# Refining an antibody against a PilZ domain protein

The target is a PilZ domain-containing protein from Sphingomonadales: MERRQNDRVTAHYDAEVRYRSGQKLKLPVLDISLGGCMVDARSWAIRPGEDLFIKLPGLASRPAKVVWIEDRKAGIAFEELLYEPTLEHLSRLAA

The starting binder is an antibody Fv: VH: EVTLKESGPALVKPTQTLTLTCTFSGFSILYSGDQLGWIRQPPGKALEWLANIDHRDKEYYNPSLKNRLTISKDTSKNQVVLTMTNMDPVDTATYYCARRVFLIYVVWGQGTMVTVSS VL: DIQMTQSPSSLSASVGDRVTITCLASEDVSYMLAWYQQKPGKAPKLLIYAADILLSGVPSRFSGSGSGTDYTLTISSLQPEDFATYYCQQSSSSTSTFGGGTKVEIK

In silico complex, binder last:
């Protein structure tokens, strides 16, 4: 099931994700919104519903949850919405 | 501060076409994941989704109403427009504009009441 | 398209009661479910997204749970300001579907 349409195929910047006992991964951010992001999850063996921490460029690590996995992409919901100027900044880094 | 405001006629006659405008500020729908949508609520009844439009002008419609609805946006005016044809008294409702991010409606306008009667 | 069946359609409760509202999706929505509160004459207000994430500023007596097709909103100790209508909304597609609503009334 596709949560977002018109996926971007190039990585713009990385998110650092940490889950469970401290395993860390750097995953390209494919898309970002106030409530979450989509990442390239190629080698990531994680399931929907898992809690994690995500660090986006220039931000402190924040708690998040994996909400879906489809075709080696993962949707990650932030436990707090991003602030609007922060989203605009992160969106411009992708452009 | 994100704001949304609905505008349009308060009274429409049966068979006429309704045009509603949502004027927004405080964000841009040029980025992936942002949508604006229209939801209506007949008096005393449940919420009913009508349509969304995304950053690339892709339009999404409630299948039961698809043949009556058109949604469009003008990013230069910060507006999203909903057109609904062949209005009937059962379409009497409060019409809300709402911002949809990450598939959730995070900000809603105050709504505009549209009455359909002769 | 995805259908959302919300129950009960209404309930009566007293201040301090634990209230549970359920939402059934016609297919797996994989945690992409939101809950809204609506008071008379007002627009809906988002409470919970991603099934169990509270929006900042929402009281901790509200909680969400569930997975797959079955989701629940719980109010652990009902307060006077919680008498309202509650709606679930699926977030798993490019379309949106709301539940029929649950009106929580004072007993």
């Amino acid at each position: 099931m596709e949560r977002r349409q018109n996926d971007r195929v190039t990585a713009h910047y990385d998110a650092e994700v940490r889950y469970r006992s401290g395993q860390k991964l750097k995953l390209p951010v494919l898309d970002i919104s106030l409530g979450g992001c989509m990442v390239d999850a190629r080698s990531w063996a994680i399931r929907p519903g898992e809690d994690l921490f995500i660090k986006l460029p220039g931000l402190a690590s924040r708690p998040a949850k994996v909400v879906w996995i489809e075709d080696r992409k993962a949707g990650i919901a932030f436990e707090e919405l991003l602030y609007e100027p922060t989203l605009e900044h992160l969106s411009r880094l992708a452009a | 501060e994100v704001t949304l405001k609905e505008s349009g006629p308060a009274l429409v006659k049966p068979t006429q076409t309704l045009t509603l405008t949502c004027t927004f500020s405080g964000f841009s729908i040029l980025y992936s994941g942002d949508q604006l949508g229209w939801i209506r609520q007949p008096p005393g009844k449940a919420l009913e989704w009508l349509a969304n439009i995304d950053h690339r002008d892709k339009e999404y419609y409630n299948p039961s109403l698809k043949n009556r609805l058109t949604i469009s946006k003008d990013t230069s005016k910060n507006q999203v427009v909903l057109t609904m044809t062949n209005m009937d008294p059962v379409d009497t409702a409060t019409y809300y504009c709402a911002r949809r991010v990450f598939l959730i409606y995070v900000v809603w306008g105050q709504g505009t009441m549209v009455t359909v009667s002769s | 398209d995805i259908q959302m069946t919300q129950s009960p359609s209404s309930l009566s409760a007293s201040v301090g009661d634990r209230v549970t509202i359920t939402c059934l999706a016609s297919e797996d929505v994989s945690y992409m479910l939101a809950w809204y509160q609506q008071k008379p004459g007002k627009a809906p207000k988002l409470l919970i997204y991603a099934a169990d994430i509270l929006l900042s500023g929402v009281p901790s007596r509200f909680s969400g749970s569930g997975s797959g097709t079955d989701y629940t909103l719980t109010i652990s100790s009902l307060q006077p300001e919680d008498f309202a209508t509650y709606y679930c909304q699926q977030s798993s597609s490019s379309t949106s579907t709301f539940g029929g609503g649950t009106k929580v009334e004072i007993k």

Residues are numbered sequentially along each chain, not by an antibody scheme. All structures and effects on binding described here come from calculation rather than experiment.

At the start, heavy-chain CDR-H3 covers the target's L34–G35 loop, with heavy-chain F102 reaching strand residues G36, V67, I76 and A77, and heavy-chain R99 pairing with E84 on a target helix. CDR-H1 touches target D31 and S91. The light chain lies alongside, meeting target P48, G49, K65, V67, F78, E79 and L81. Each round makes one or more replacements in the reference, meaning the best design so far, and is judged against it.

## Round 1: heavy-chain G33L

Heavy-chain G33L, in CDR-H1, is predicted to strengthen binding greatly. Glycine only grazes target D31 and S33, whereas leucine rests against D31, I32, S33 and C37, probably covering strand surface that was left open. The pose also shifts: heavy-chain F102 gains target G75, and light-chain M32 leaves target V67. This design becomes the reference.

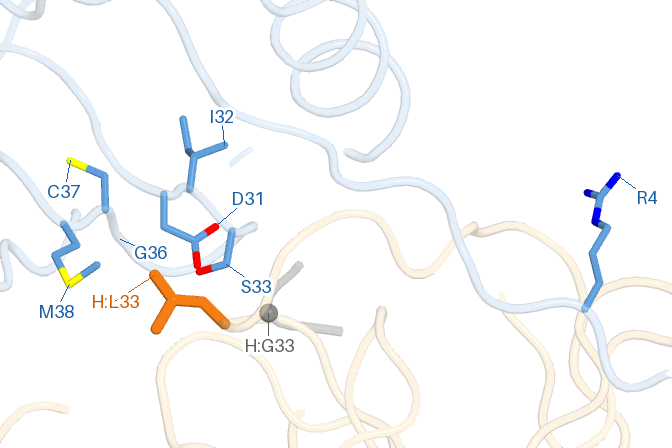
Heavy-chain G33L near target D31, I32, S33 and C37, with the old residue gray, the new one orange and target residues blue. These views use one predicted model apiece and draw its polar contacts as dashes; the text goes by what most predictions agree on, which may be fewer bonds.

## Round 2: light-chain Y49K

With the framework replacement light-chain Y49K, the antibody is predicted to bind much more weakly. Tyrosine hydrogen-bonds to the backbone of target F78 and lies against L81. The lysine variant cannot be placed reliably, so its contacts are unknown, but a flexible, charged chain seems a poor substitute for that ring. Tyrosine stays.

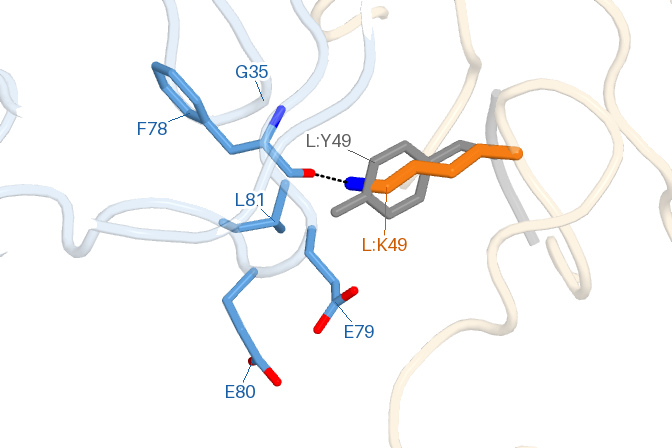
Light-chain Y49K beside target F78, E79 and L81.

## Round 3: light-chain M32R

Light-chain M32R, in CDR-L1, is predicted to strengthen binding and is carried forward. Arginine keeps methionine's contact with target W68 and adds a salt bridge to E70. A long, positive side chain plausibly suits an aromatic ring with an acid nearby. Heavy-chain F102 and L103 also gain contact with target W68, while F102 loses target V67.

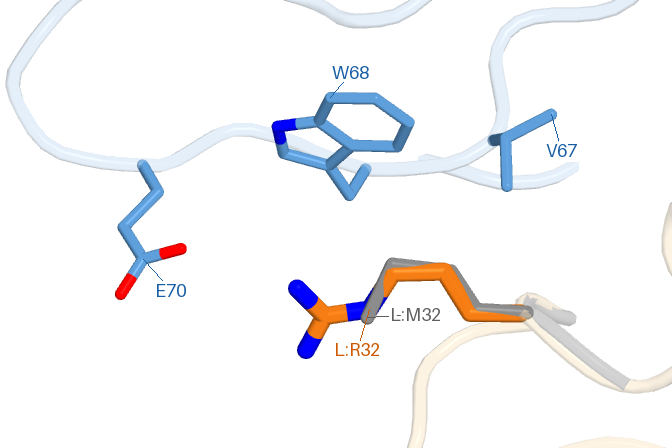
Light-chain M32R with target V67, W68 and E70.

## Round 4: heavy-chain D34L + light-chain S30F + D52Y + I53F

Combining heavy-chain D34L with light-chain S30F + D52Y + I53F is predicted to weaken binding sharply. In the light chain, F30 touches target P48 but gives up serine's hydrogen bond to the V67 backbone, and Y52 leans on target K65 without aspartate's salt bridge. Light-chain F53 spreads beyond target E79 to A64, K65, A77 and F78. Heavy-chain L34 finds no lasting partner, where aspartate brushed target L87.

Elsewhere, heavy-chain contacts with target I32 and W68 disappear. The lost polar bonds may outweigh the added packing, though no single replacement can be blamed. None is kept.

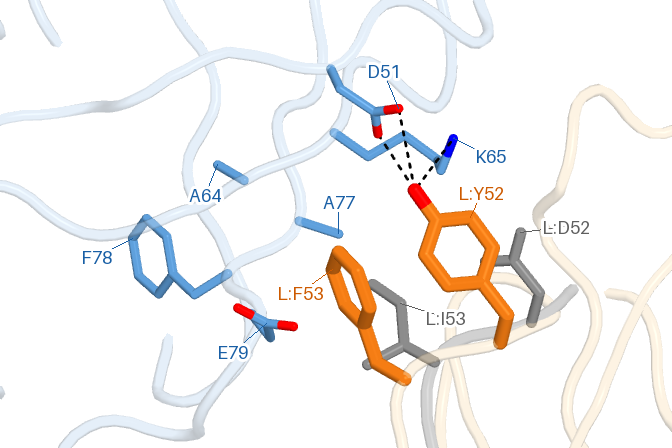
Light-chain D52Y + I53F near target A64, K65, A77, F78 and E79.

## Round 5: heavy-chain Y31F + S32G + D34E + I104F

The design carrying heavy-chain Y31F + S32G + D34E + I104F is predicted to bind more tightly. In CDR-H1, F31 keeps target I32 and S91 and trades D31 for L87. G32 loses serine's side-chain hydrogen bond to target D31 but retains the backbone one. E34, longer than the aspartate that only skimmed target L87, settles against S33 and L87 and hydrogen-bonds to the target's L34 backbone.

Heavy-chain L30 also gains target E88, while position 104 in CDR-H3 has no persistent contact before or after. Glutamate's reach is an appealing explanation, but its share cannot be separated from the others. All four replacements enter the reference.

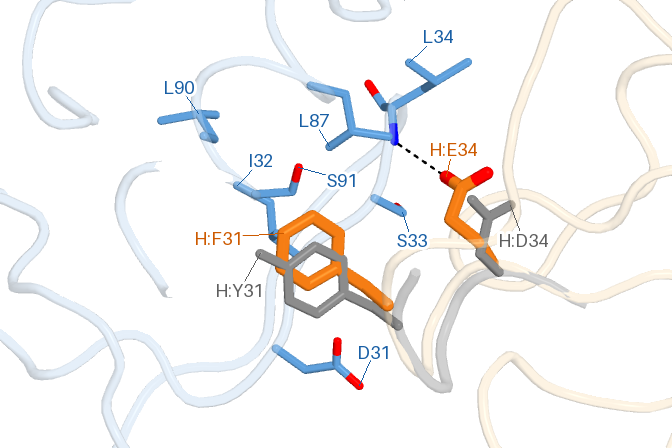
Heavy-chain Y31F + D34E among target I32, S33, L34, L87 and S91.

## Round 6: light-chain Y49K

Tried on the updated reference, light-chain Y49K is again predicted to weaken binding greatly. Here tyrosine bonds to the backbones of both target F78 and E79 while touching L81. Lysine once more yields no dependable model of the complex, suggesting that the gains elsewhere cannot make up for this tyrosine. The reference stands.

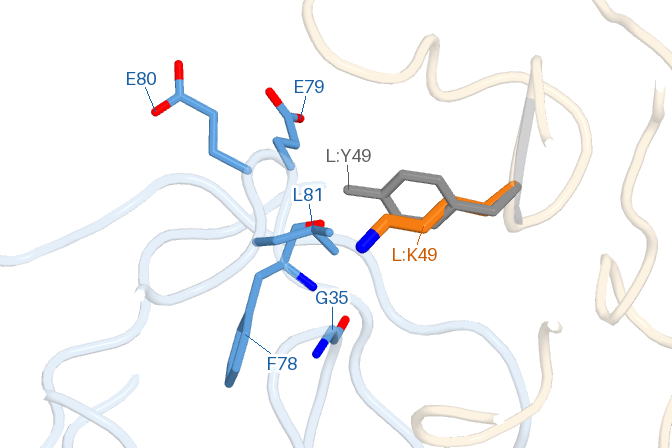
Light-chain Y49K, laid onto the earlier design's pose, near target F78, E79 and L81.

## Round 7: heavy-chain Y60F

Heavy-chain Y60F, in CDR-H2, leaves predicted binding about the same. Although tyrosine hydrogen-bonds to target Q5 in the starting design, it has no stable contact in the reference, and neither does phenylalanine. The hydroxyl appears dispensable, but the replacement is not adopted.

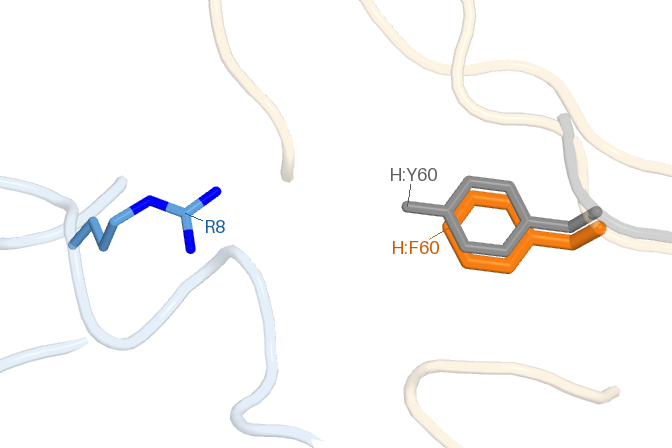
Heavy-chain Y60F with target R8.

## Round 8: heavy-chain L33Y

Heavy-chain L33Y is predicted to weaken binding. Tyrosine preserves the backbone hydrogen bond to target D31 and the packing against D31 and C37, but exchanges I32 for S33 and M38. Since leucine outperforms both glycine and tyrosine, this spot seems to prefer a medium-sized aliphatic group. Leucine remains.

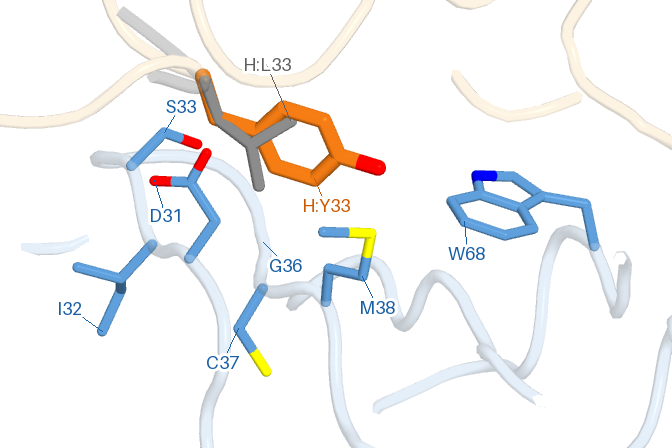
Heavy-chain L33Y against target D31, I32, S33, C37 and M38.

## Round 9: heavy-chain I29L

Predicted binding is essentially unchanged by heavy-chain I29L. Neither isomer at this CDR-H1 position holds a contact with the target, which probably explains why moving the side chain's branch matters so little. The reference keeps isoleucine.

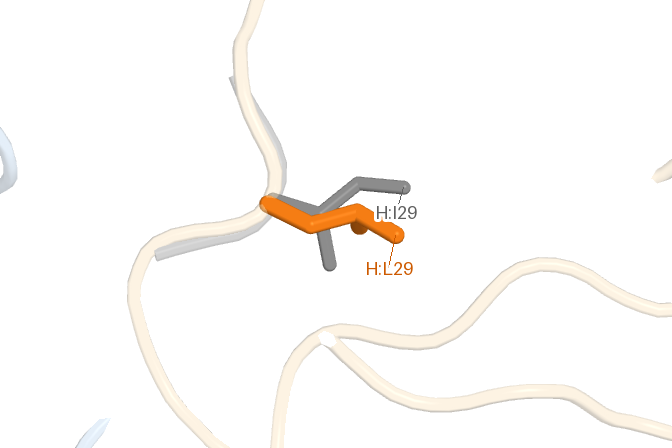
Heavy-chain I29L, with no target residue close enough to be drawn.

## Round 10: heavy-chain L103S

With heavy-chain L103S, in CDR-H3, the antibody is predicted to bind about as tightly as before. Serine gives up leucine's contact with target W68, while heavy-chain R99 and F104 pick up target L34 and L81, respectively, and light-chain R32 pairs with target E70. Either leucine contributes little or these adjustments offset its loss. Serine is not carried forward.

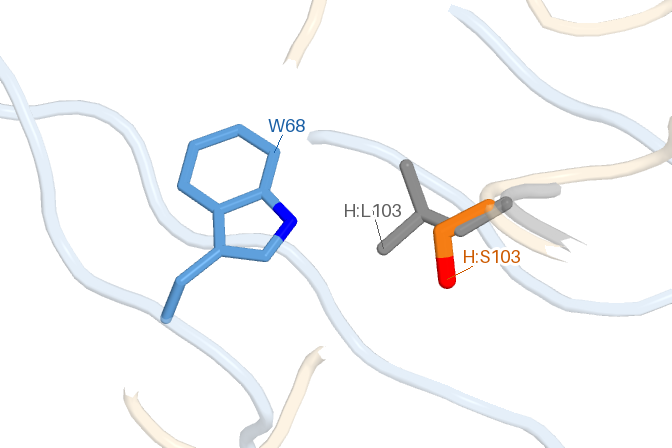
Heavy-chain L103S beside target W68.

## Round 11: heavy-chain R56N

Heavy-chain R56N makes no appreciable difference to predicted binding. Neither arginine nor asparagine engages the target consistently from this CDR-H2 position, so the positive charge seems unimportant. The reference is unchanged.

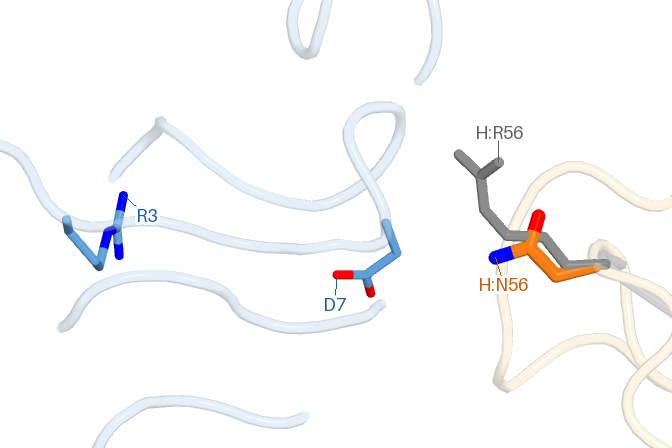
Heavy-chain R56N near target R3 and D7.

## Round 12: heavy-chain R99Y

The heavy-chain R99Y variant is predicted to bind more weakly. Arginine in CDR-H3 forms a salt bridge with target E84, whereas tyrosine lies against target L34 instead. Heavy-chain E34 also loses target L87. The ring's packing apparently does not repay the missing charge pair, and arginine is retained.

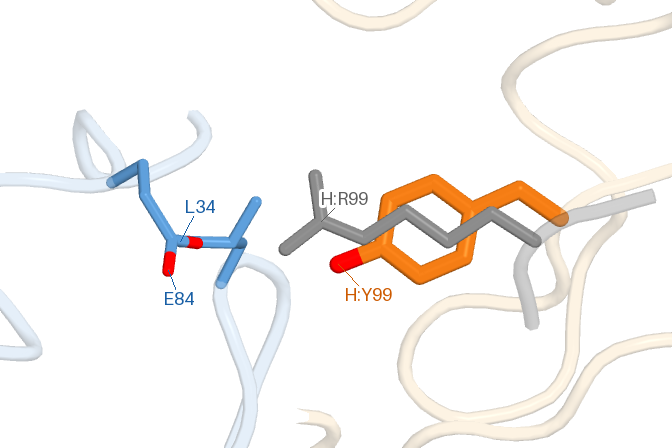
Heavy-chain R99Y with target L34 and E84.

## Round 13: light-chain R32K

Light-chain R32K is predicted to leave binding much as it is. Both side chains rest on target W68, and lysine bridges to E70. Arginine's own bridge is absent from the current reference model but reappears in several variants, so it looks intermittent. Either long, positive residue seems to serve, and arginine stays.

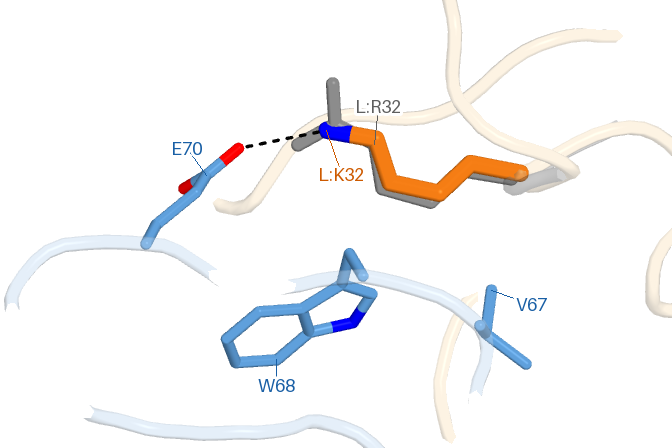
Light-chain R32K beside target V67, W68 and E70.

## Round 14: heavy-chain F102R

Heavy-chain F102R is predicted to weaken binding severely. Phenylalanine nestles among target G35, G36, C37, V67, W68, G75, I76 and A77, and its backbone hydrogen-bonds to S33. No trustworthy pose emerges with arginine, probably because this largely nonpolar hollow offers little to offset a buried charge. The replacement is dropped.

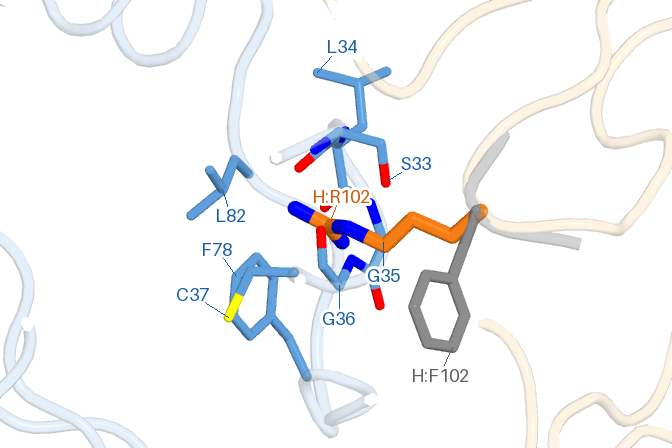
Heavy-chain F102R, laid onto the earlier design's pose, near target S33, L34, G35, G36 and C37.

## Round 15: heavy-chain R99I

With heavy-chain R99I, the design is predicted to bind far more weakly. The salt bridge to target E84 vanishes and, unlike tyrosine, isoleucine makes no lasting contact in return, which may explain the larger penalty. Heavy-chain L30 and E34 also lose target S91 and L87, respectively, and heavy-chain R56 approaches the like-charged target R8. The reference keeps R99.

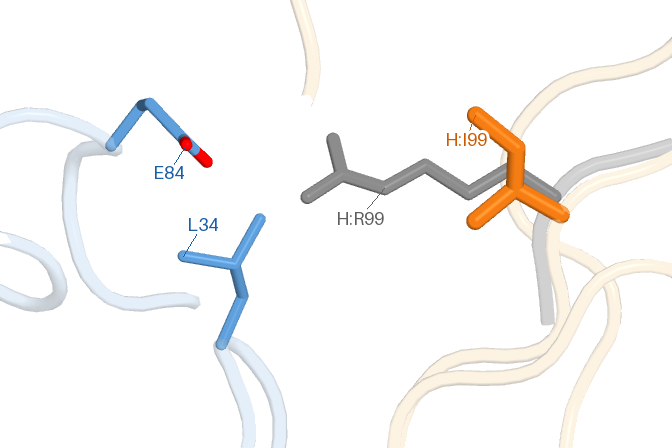
Heavy-chain R99I with target L34 and E84.

## Round 16: heavy-chain V101L

Heavy-chain V101L, in CDR-H3, is predicted to weaken binding. Both residues touch target L34, but with leucine, heavy-chain E34 loses its hydrogen bond to that residue's backbone and light-chain Y49 loses target L81. The extra bulk may nudge neighbouring contacts out of place. Valine stays.

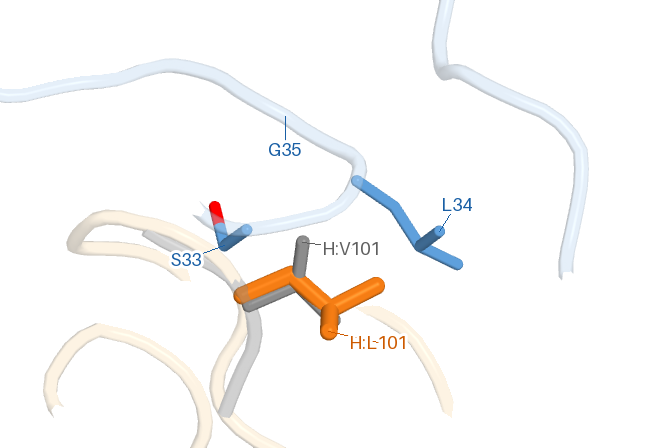
Heavy-chain V101L near target S33, L34 and G35.

## The final design and what the target favors

The best design is the reference from round 5, which is predicted to bind much more tightly than the start. It carries heavy-chain Y31F + S32G + G33L + D34E + I104F and light-chain M32R.

Its sequence is: VH: EVTLKESGPALVKPTQTLTLTCTFSGFSILFGLEQLGWIRQPPGKALEWLANIDHRDKEYYNPSLKNRLTISKDTSKNQVVLTMTNMDPVDTATYYCARRVFLFYVVWGQGTMVTVSS VL: DIQMTQSPSSLSASVGDRVTITCLASEDVSYRLAWYQQKPGKAPKLLIYAADILLSGVPSRFSGSGSGTDYTLTISSLQPEDFATYYCQQSSSSTSTFGGGTKVEIK

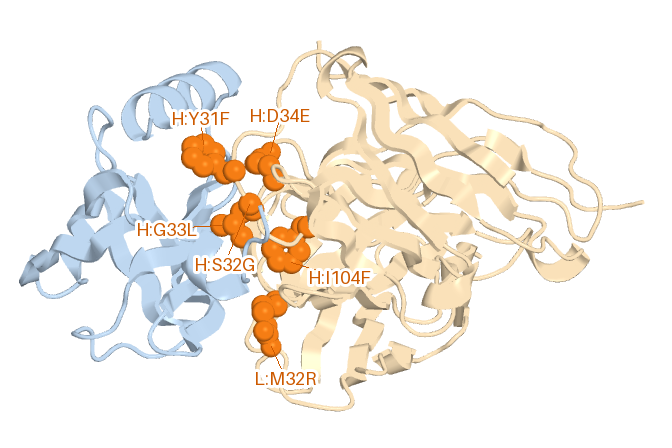
The final complex, with the target pale blue, the binder pale orange and side chains that differ from the start as orange spheres.

The predictions favor a nonpolar centre with closely fitted side chains. In the heavy chain, that means phenylalanine at 102 in the hollow around target G36 and I76, leucine at 33 against target I32 and C37, and compact valine at 101 on target L34. Heavy-chain F31, G32, E34 and F104 are supported only as a group.

Around this centre, the models favor specific polar partners: heavy-chain R99 for target E84, light-chain Y49 for the target's F78–E79 backbone, and arginine or lysine at light-chain 32 beside target W68 and E70. Keeping light-chain S30 and D52 is prudent, although they are tested only in combination.

The replacements tried at heavy-chain 29, 56, 60 and 103 offer no predicted gain. The calculations argue against putting positive residues in place of heavy-chain F102 or light-chain Y49, enlarging heavy-chain L33 or V101, and trading the salt bridge to target E84 for a hydrophobic side chain.